The target is large ribosomal subunit protein bL21 from Thiobacillus denitrificans: MYAVIKTGGKQYRVSAGDKLKIEKLEAEVGSEITFDQVLMVGDGADIKMGAPLLRGATVSATVLNQARGDKIKIFKMRRRKHYRKSQGHRQYFTEVQIGGITA

The starting binder is an antibody Fv: VH: QVELVQSGAEVKKPGESLKISCKGSGYDFEDHDIGWVRQAPGKGLEWMGEIDPDDSETEYSPSFQGQVTISADKSISTAYLQWSSLKASDTAMYYCARTKNDKNYLAYWGQGTLVTVSS VL: DIALTQPASVSGSPGQSITISCTGTSSKGRNYGYVSWYQQHPGKAPKLMIYEDDKRPSGVSNRFSGSKSGNTASLTISGLQAEDEADYYCSSGAGYDGGKVFGGGTKLTVL

Structure prediction before any mutation:
Amino acid sequence: MYAVIKTGGKQYRVSAGDKLKIEKLEAEVGSEITFDQVLMVGDGADIKMGAPLLRGATVSATVLNQARGDKIKIFKMRRRKHYRKSQGHRQYFTEVQIGGITA
Amino acid sequence: QVELVQSGAEVKKPGESLKISCKGSGYDFEDHDIGWVRQAPGKGLEWMGEIDPDDSETEYSPSFQGQVTISADKSISTAYLQWSSLKASDTAMYYCARTKNDKNYLAYWGQGTLVTVSS
Amino acid sequence: DIALTQPASVSGSPGQSITISCTGTSSKGRNYGYVSWYQQHPGKAPKLMIYEDDKRPSGVSNRFSGSKSGNTASLTISGLQAEDEADYYCSSGAGYDGGKVFGGGTKLTVL
Repeated sequence: MYAVIKTGGKQYRVSAGDKLKIEKLEAEVGSEITFDQVLMVGDGADIKMGAPLLRGATVSATVLNQARGDKIKIFKMRRRKHYRKSQGHRQYFTEVQIGGITA
Repeated sequence: QVELVQSGAEVKKPGESLKISCKGSGYDFEDHDIGWVRQAPGKGLEWMGEIDPDDSETEYSPSFQGQVTISADKSISTAYLQWSSLKASDTAMYYCARTKNDKNYLAYWGQGTLVTVSS
Repeated sequence: DIALTQPASVSGSPGQSITISCTGTSSKGRNYGYVSWYQQHPGKAPKLMIYEDDKRPSGVSNRFSGSKSGNTASLTISGLQAEDEADYYCSSGAGYDGGKVFGGGTKLTVL
């Protein structure tokens, strides 16, 4: 069984037990969170599609980590004297483990 | 081979300033955060904060915010921990440690710097 | 703001297995995130033994294993040896911003 969820403006295909990095959510490390923007649930040949969301479907997860990702190394060699835009910014993310899918 | 080498032990009096160092080698220094951990005599480990050496972005534990300054000079691959006015309660072993990028664990540790503050 | 509680001491004989617990407690009753374990011999820097609950770094003996169930993480040391005598600390992230917390430490004595 898998689901496609939408969070932080991005979509993720998930199954129970999966660990993934998502756009930062305001949740304490160790807390349980619920994703209620579920676009579809698949279980073998059985597919439930939302229009756009499946009402009543949820995906639970536990927060494993709140951190900043690796640096995105862009334009460092090309940012010499005329470039004033901030670079080297690290993206915050939330790492979770998927608990259960309820359709 | 990743190595973190810290400055030598310090004996100070209350009210004095101090800056201790942590020099990294065997990797691109600016690519990894450096954290600081305190261990008071006979006590456990305490997280103090960390710095991104590339842009000097710094995060402090609430217990240490405003108590110390964490800094870095990537041109010489060195991070620093600094006090403007030492207290007797600052007597401790201080470790620097490199975090592994997007993880919250400490894979590489310096040998420690013992700071003794007594009148 | 999560507290990690460890027993103050544990002991075992050479060749035995022992387990050190690390229990997360909070006024909010929540689990904690990834757990790492550190070994510290007297006068030495800590050494990473386990990360992300159950993974071993290169160079760490397979006698060390980690696990986590509910609010409790465990470090298991099988085939105890004299050199395993040390202090052991668990650690985890805390709060919204990825801050870190250490357990109070466990002194392992090998008899």

Binder residues carry the prefix H: (heavy chain) or L: (light chain), target residues have none, and numbering is sequential along each chain. Acidic heavy-chain residues pair with a basic target patch of R68, K71, K73 and R90. The light chain's CDR-L1 and CDR-L3 loops lie along the stretch from K24 to S31 and the strand residues L64, N65 and E95. All structures and changes in binding here come from computer prediction, with nothing measured at the bench.

Each mutant is compared with the reference, the best design so far.

## Mutant 1: L:Y34

The mutation is Y to K at position L:34. The tyrosine rests against K19, L64, N65 and E95, hydrogen-bonds to E95, and pairs backbones with L64. The predicted effect is strongly negative, and no reliable complex emerges. Lysine could complement E95 in charge, but probably cannot replace the ring's broad packing surface.

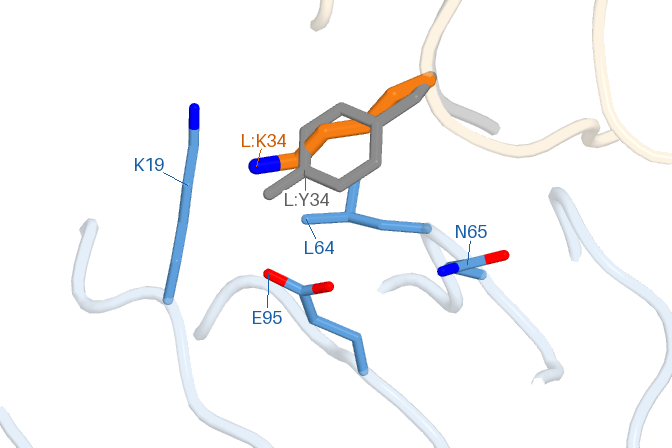
Y (gray) to K (orange) at position L:34, overlaid on the reference pose, with target K19, L64, N65 and E95 in blue. In every panel, a dashed line is a polar contact in that particular model; the text counts only contacts that most of the models share.

## Mutant 2: L:Y32

Y to L at position L:32 replaces a ring that only grazes G30. This mutant comes out ahead in the prediction and becomes the reference. Leucine touches G30 just as lightly, so the contacts do not explain the gain.

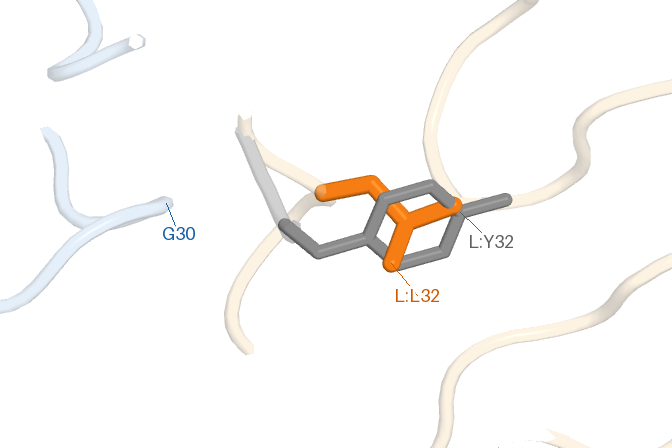
Y to L at position L:32, beside target G30.

## Mutant 3: L:Y34

Y to I at position L:34 changes the residue that bonds with L64 and E95 and leans on N65. It is predicted to be severely damaging, leaving the binding mode uncertain. A short, branched side chain presumably lacks the reach to cover this surface.

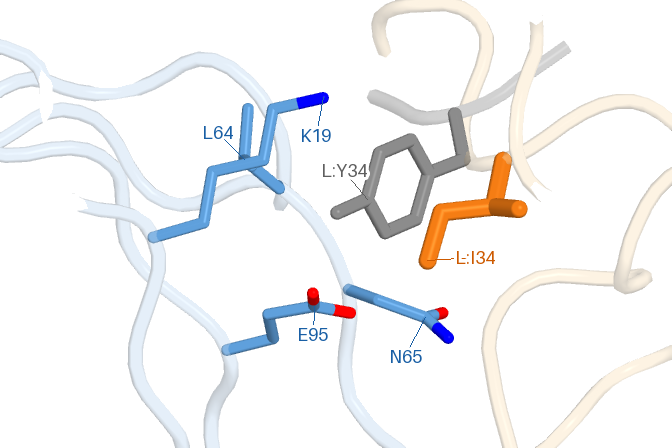
Y to I at position L:34, with target K19, L64, N65 and E95.

## Mutant 4: L:L32

Next is L to S at position L:32, where leucine brushes G30. The mutation is predicted to be tolerated, with no clear gain, so leucine stays. Serine makes a backbone hydrogen bond with G30, and H:E59 gains a bond to Y92, but L:R30 loses its salt bridge to E28. Such shifts may cancel out.

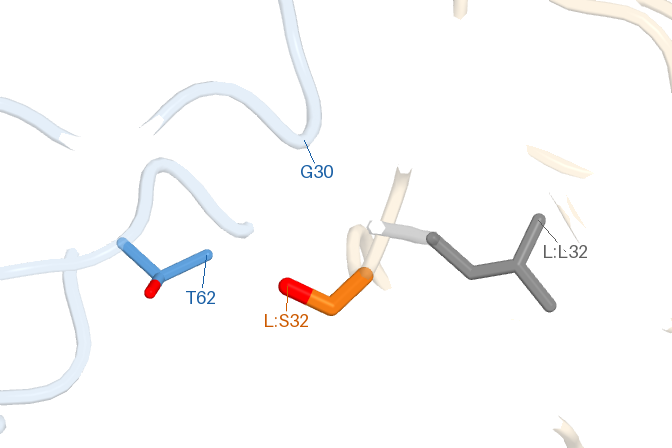
L to S at position L:32, near target G30 and T62.

## Mutant 5: L:Y34

Y to L at position L:34 swaps the ring lying on L64, N65 and E95 for an aliphatic group. The mutant falls far behind in the prediction and cannot be placed with confidence. Hydrophobicity alone seems insufficient here.

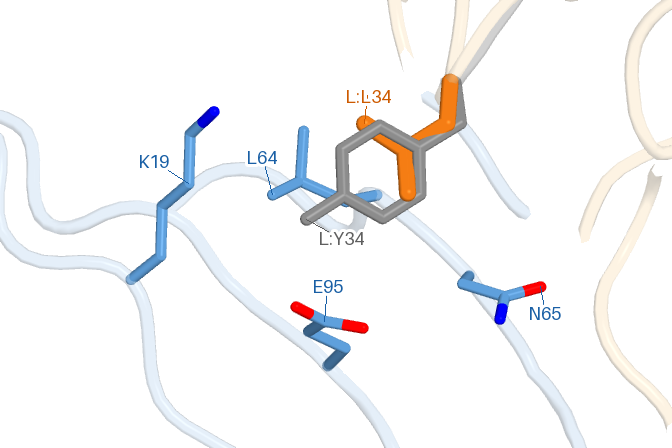
Y to L at position L:34, overlaid on the reference pose, with target K19, L64, N65 and E95.

## Mutant 6: H:D102 and L:Y34

D to Y at position H:102 accompanies Y to I at position L:34. The aspartate forms a salt bridge with K21, contacts G69 and F93, and sits near the like-charged D70; the tyrosine holds L64, N65 and E95. The predicted effect is negative, with no dependable pose. The isoleucine, already damaging alone, is the likely cause.

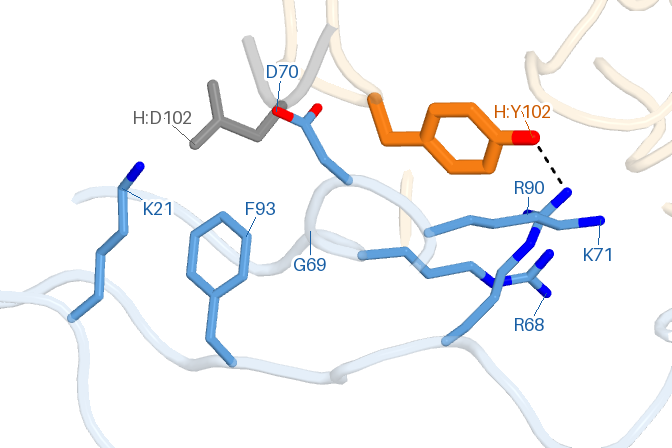
D to Y at position H:102, with target K21, G69, D70 and F93.

## Mutant 7: H:N104

N to T at position H:104 alters a residue in marginal contact with N65. It comes out behind in the prediction. Threonine keeps that faint contact, but L:Y34 no longer packs against N65, so the cost may be indirect.

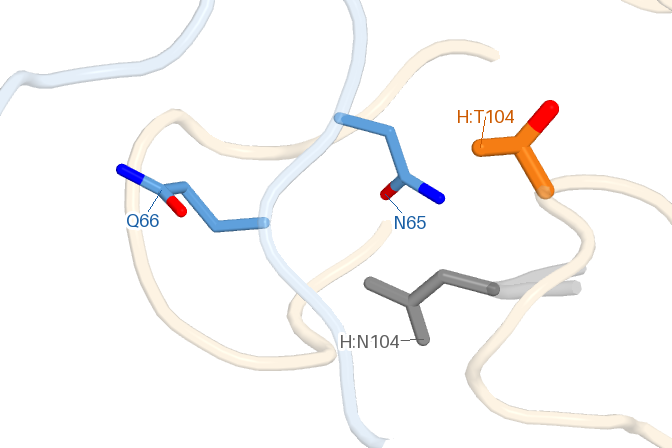
N to T at position H:104, near target N65 and Q66.

## Mutant 8: L:G95

G to N at position L:95 adds a side chain where the backbone hydrogen-bonds to that of V29. The predicted effect is sharply negative, and the complex is poorly defined. Asparagine may crowd the close approach of the two backbones.

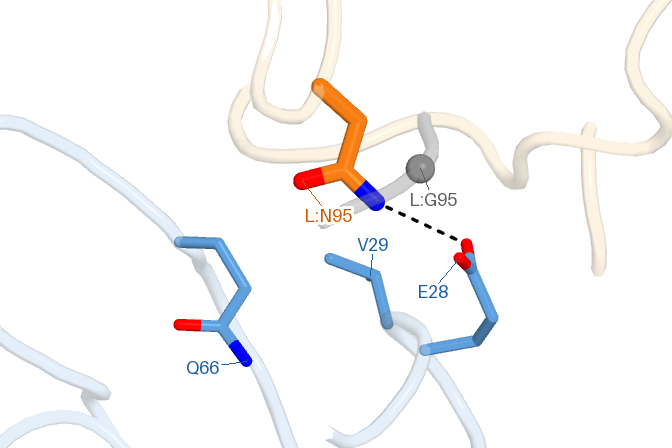
G to N at position L:95, with target E28, V29 and Q66.

## Mutant 9: H:D31 and L:Y34

This mutant combines D to Y at position H:31 with Y to H at position L:34. The aspartate skims K71 and R90, while the tyrosine engages L64, N65 and E95. Together they are predicted to be damaging.

H:Y31 now lies against K71 and K73. L:H34 keeps the backbone bond and the packing with L64 and E95, but loses the N65 contact and the hydrogen bond to E95. The smaller ring may be only a partial substitute, though neither mutation is tested alone.

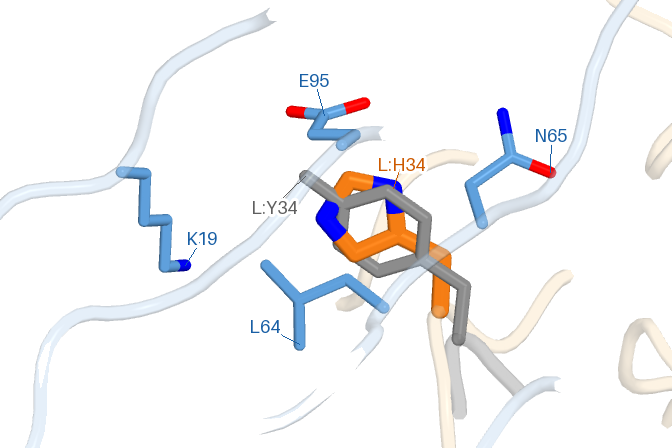
Y to H at position L:34, with target K19, L64, N65 and E95.

## Mutant 10: L:Y96

Y to K at position L:96 replaces a residue that lies along E26, A27 and E28 and bonds to K24 through its backbone. The predicted effect is positive, and the lysine is carried forward. It preserves these contacts, while H:D31 and H:D55 gain salt bridges to K71 and R68, respectively. Its long chain probably supplies the packing while its charge suits the nearby glutamates.

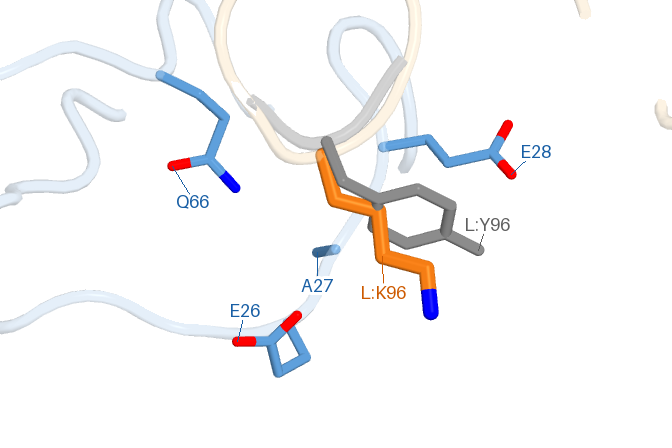
Y to K at position L:96, with target E26, A27, E28 and Q66.

## Mutant 11: L:K96

K to N at position L:96 exchanges that lysine, stretched along E26 to E28, for a neutral amide. The prediction puts this mutant far behind. Asparagine keeps the K24 bond and adds hydrogen bonds to E26 and Q66, but the packing disappears, as do the H:D31 and H:D55 salt bridges. Since uncharged tyrosine also packs here, lost length may matter as well as lost charge.

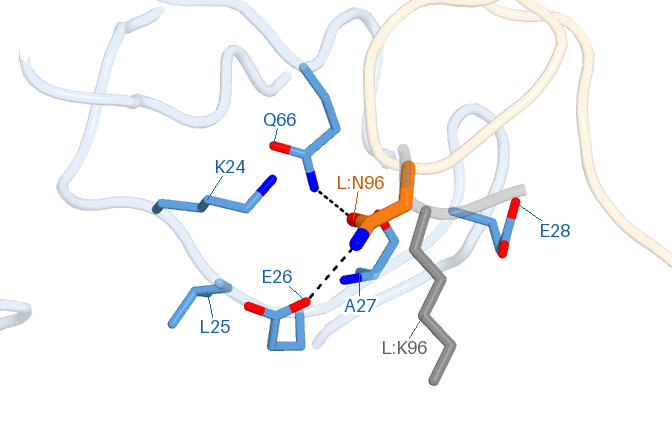
K to N at position L:96, with target K24 through E28 and Q66.

## Mutant 12: L:G33

G to L at position L:33 changes a residue lightly touching V29, G30, V63 and L64. It is predicted to be highly damaging, and no trustworthy pose results. There is probably little room between these target segments, and leucine could displace the adjacent L:Y34.

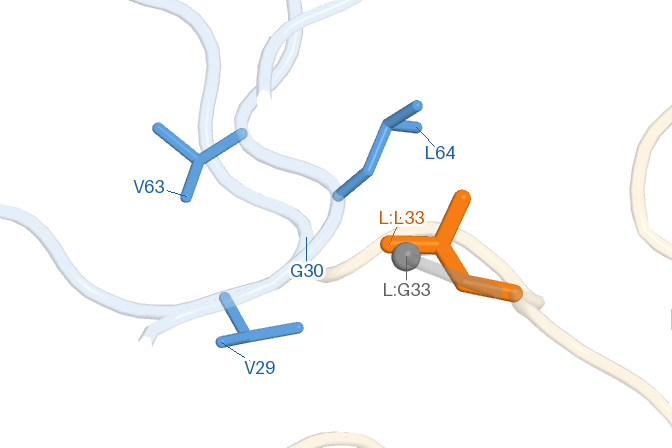
G to L at position L:33, among target V29, G30, V63 and L64.

## Mutant 13: H:D102 and L:D97

D to G at position H:102 comes with D to K at position L:97. Each aspartate has a salt bridge and an acidic neighbor: K21 and D70 for H:D102, K24 and E26 for L:D97. The pair is predicted to be advantageous, and both mutations enter the reference.

H:G102 bonds to N65 through its backbone, and L:K97 just reaches K24, Q66 and Y92. Relief of charge repulsion may outweigh the lost salt bridges, but the credit cannot be divided between the mutations.

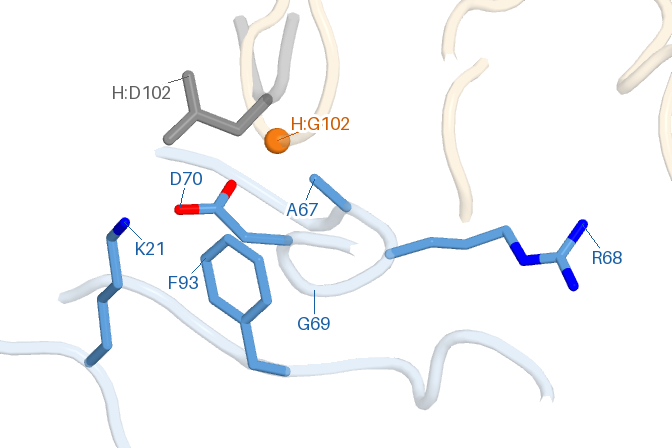
D to G at position H:102, with target K21, G69, D70 and F93.

## Mutant 14: H:N101 and L:G95

N to D at position H:101 is paired with G to S at position L:95. The asparagine hydrogen-bonds to D70 and R90, and the glycine to the V29 backbone. Their predicted effect is negative.

Serine retains the V29 bond. H:D101 loses the asparagine's hydrogen bonds and puts a negative charge beside D70, while H:G102 and H:N104 let go of N65. Repulsion is a plausible cause, although serine may contribute.

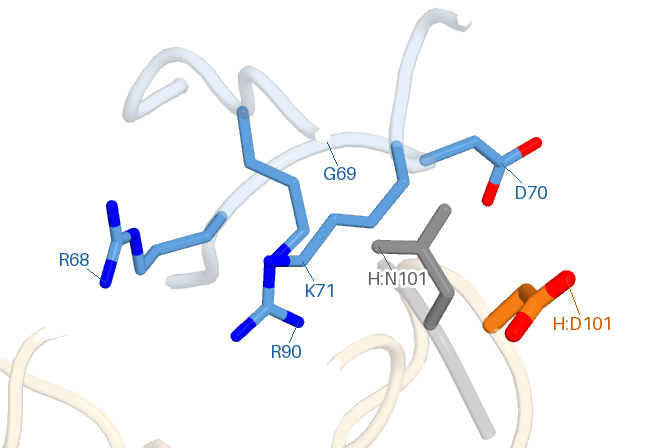
N to D at position H:101, with target R68 through K71 and R90.

## Mutant 15: L:N31

N to Y at position L:31 changes a residue that pairs backbones with G30. The mutant comes out about level in the prediction, and the reference stands. Tyrosine trades that bond for packing against E32 and T62, apparently an even exchange.

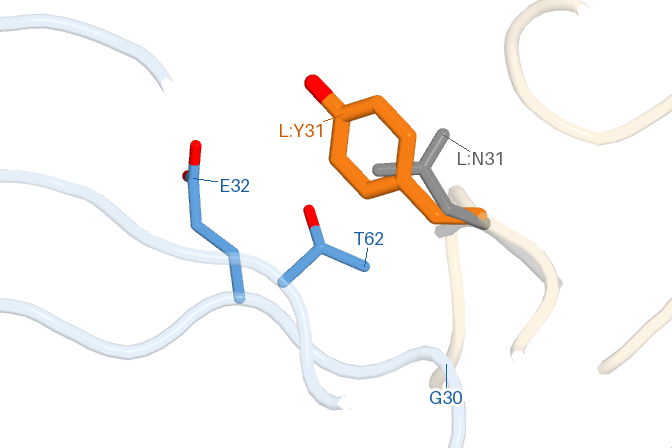
N to Y at position L:31, with target G30, E32 and T62.

## Mutant 16: H:E30 and L:G98

E to D at position H:30 joins G to S at position L:98. The glutamate has no consistent target contact, and the glycine grazes Q66. The predicted effect is neutral, so neither is kept. H:D30 and H:D31 gain interactions with K71, and L:S98 brushes Q66 and Y92. H:E57 loses its packing against Y92, perhaps offsetting the gains.

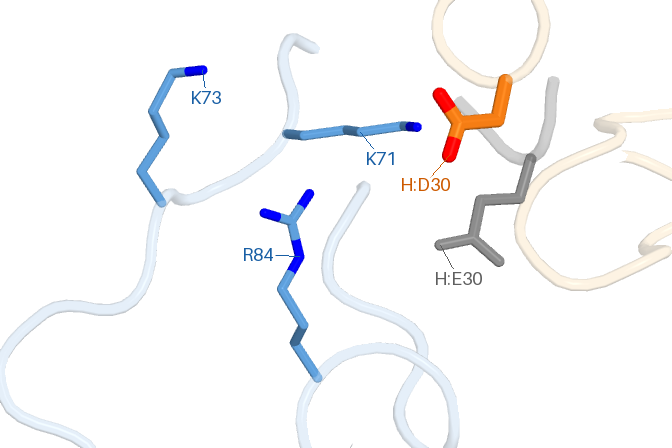
E to D at position H:30, with target K71, K73 and R84.

## The resulting design

Mutant 13 is the best overall, far ahead of the start in the prediction. It carries Y to L at position L:32, Y to K at position L:96, D to K at position L:97 and D to G at position H:102.

Its sequence is: VH: QVELVQSGAEVKKPGESLKISCKGSGYDFEDHDIGWVRQAPGKGLEWMGEIDPDDSETEYSPSFQGQVTISADKSISTAYLQWSSLKASDTAMYYCARTKNGKNYLAYWGQGTLVTVSS VL: DIALTQPASVSGSPGQSITISCTGTSSKGRNLGYVSWYQQHPGKAPKLMIYEDDKRPSGVSNRFSGSKSGNTASLTISGLQAEDEADYYCSSGAGKKGGKVFGGGTKLTVL

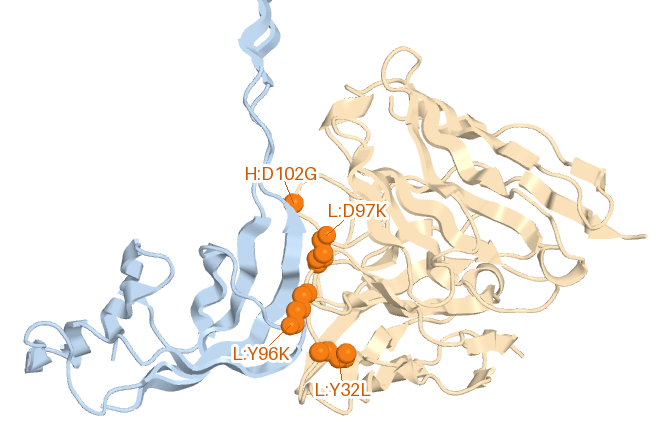
The final complex, with the target pale blue, the binder pale orange and the side chains that differ from the start as orange spheres.

## What the target wants

On the light chain, the predictions favor tyrosine at L:34, covering L64, N65 and E95 and hydrogen-bonding to E95. They favor glycine at L:33 and L:95, where space appears tight, and a long, positive side chain at L:96 beside E26 and E28. L:31 and L:32 are more permissive.

On the heavy chain, the modelled interface rests on acidic H:D33, H:D52, H:D54, H:D55 and H:E57 facing R68, K71 and R90. Asparagine is preferred to threonine at H:104 beside N65, and a neutral amide at H:101 appears to suit D70 and R90. Glycine at H:102 and lysine at L:97 are favored as a pair.

The predictions argue against lysine or aliphatic residues at L:34, bulk at L:33 or L:95, and a short amide at L:96. More tentatively, since the evidence comes from paired mutations, they discourage acidic side chains next to the target's D70 or E26.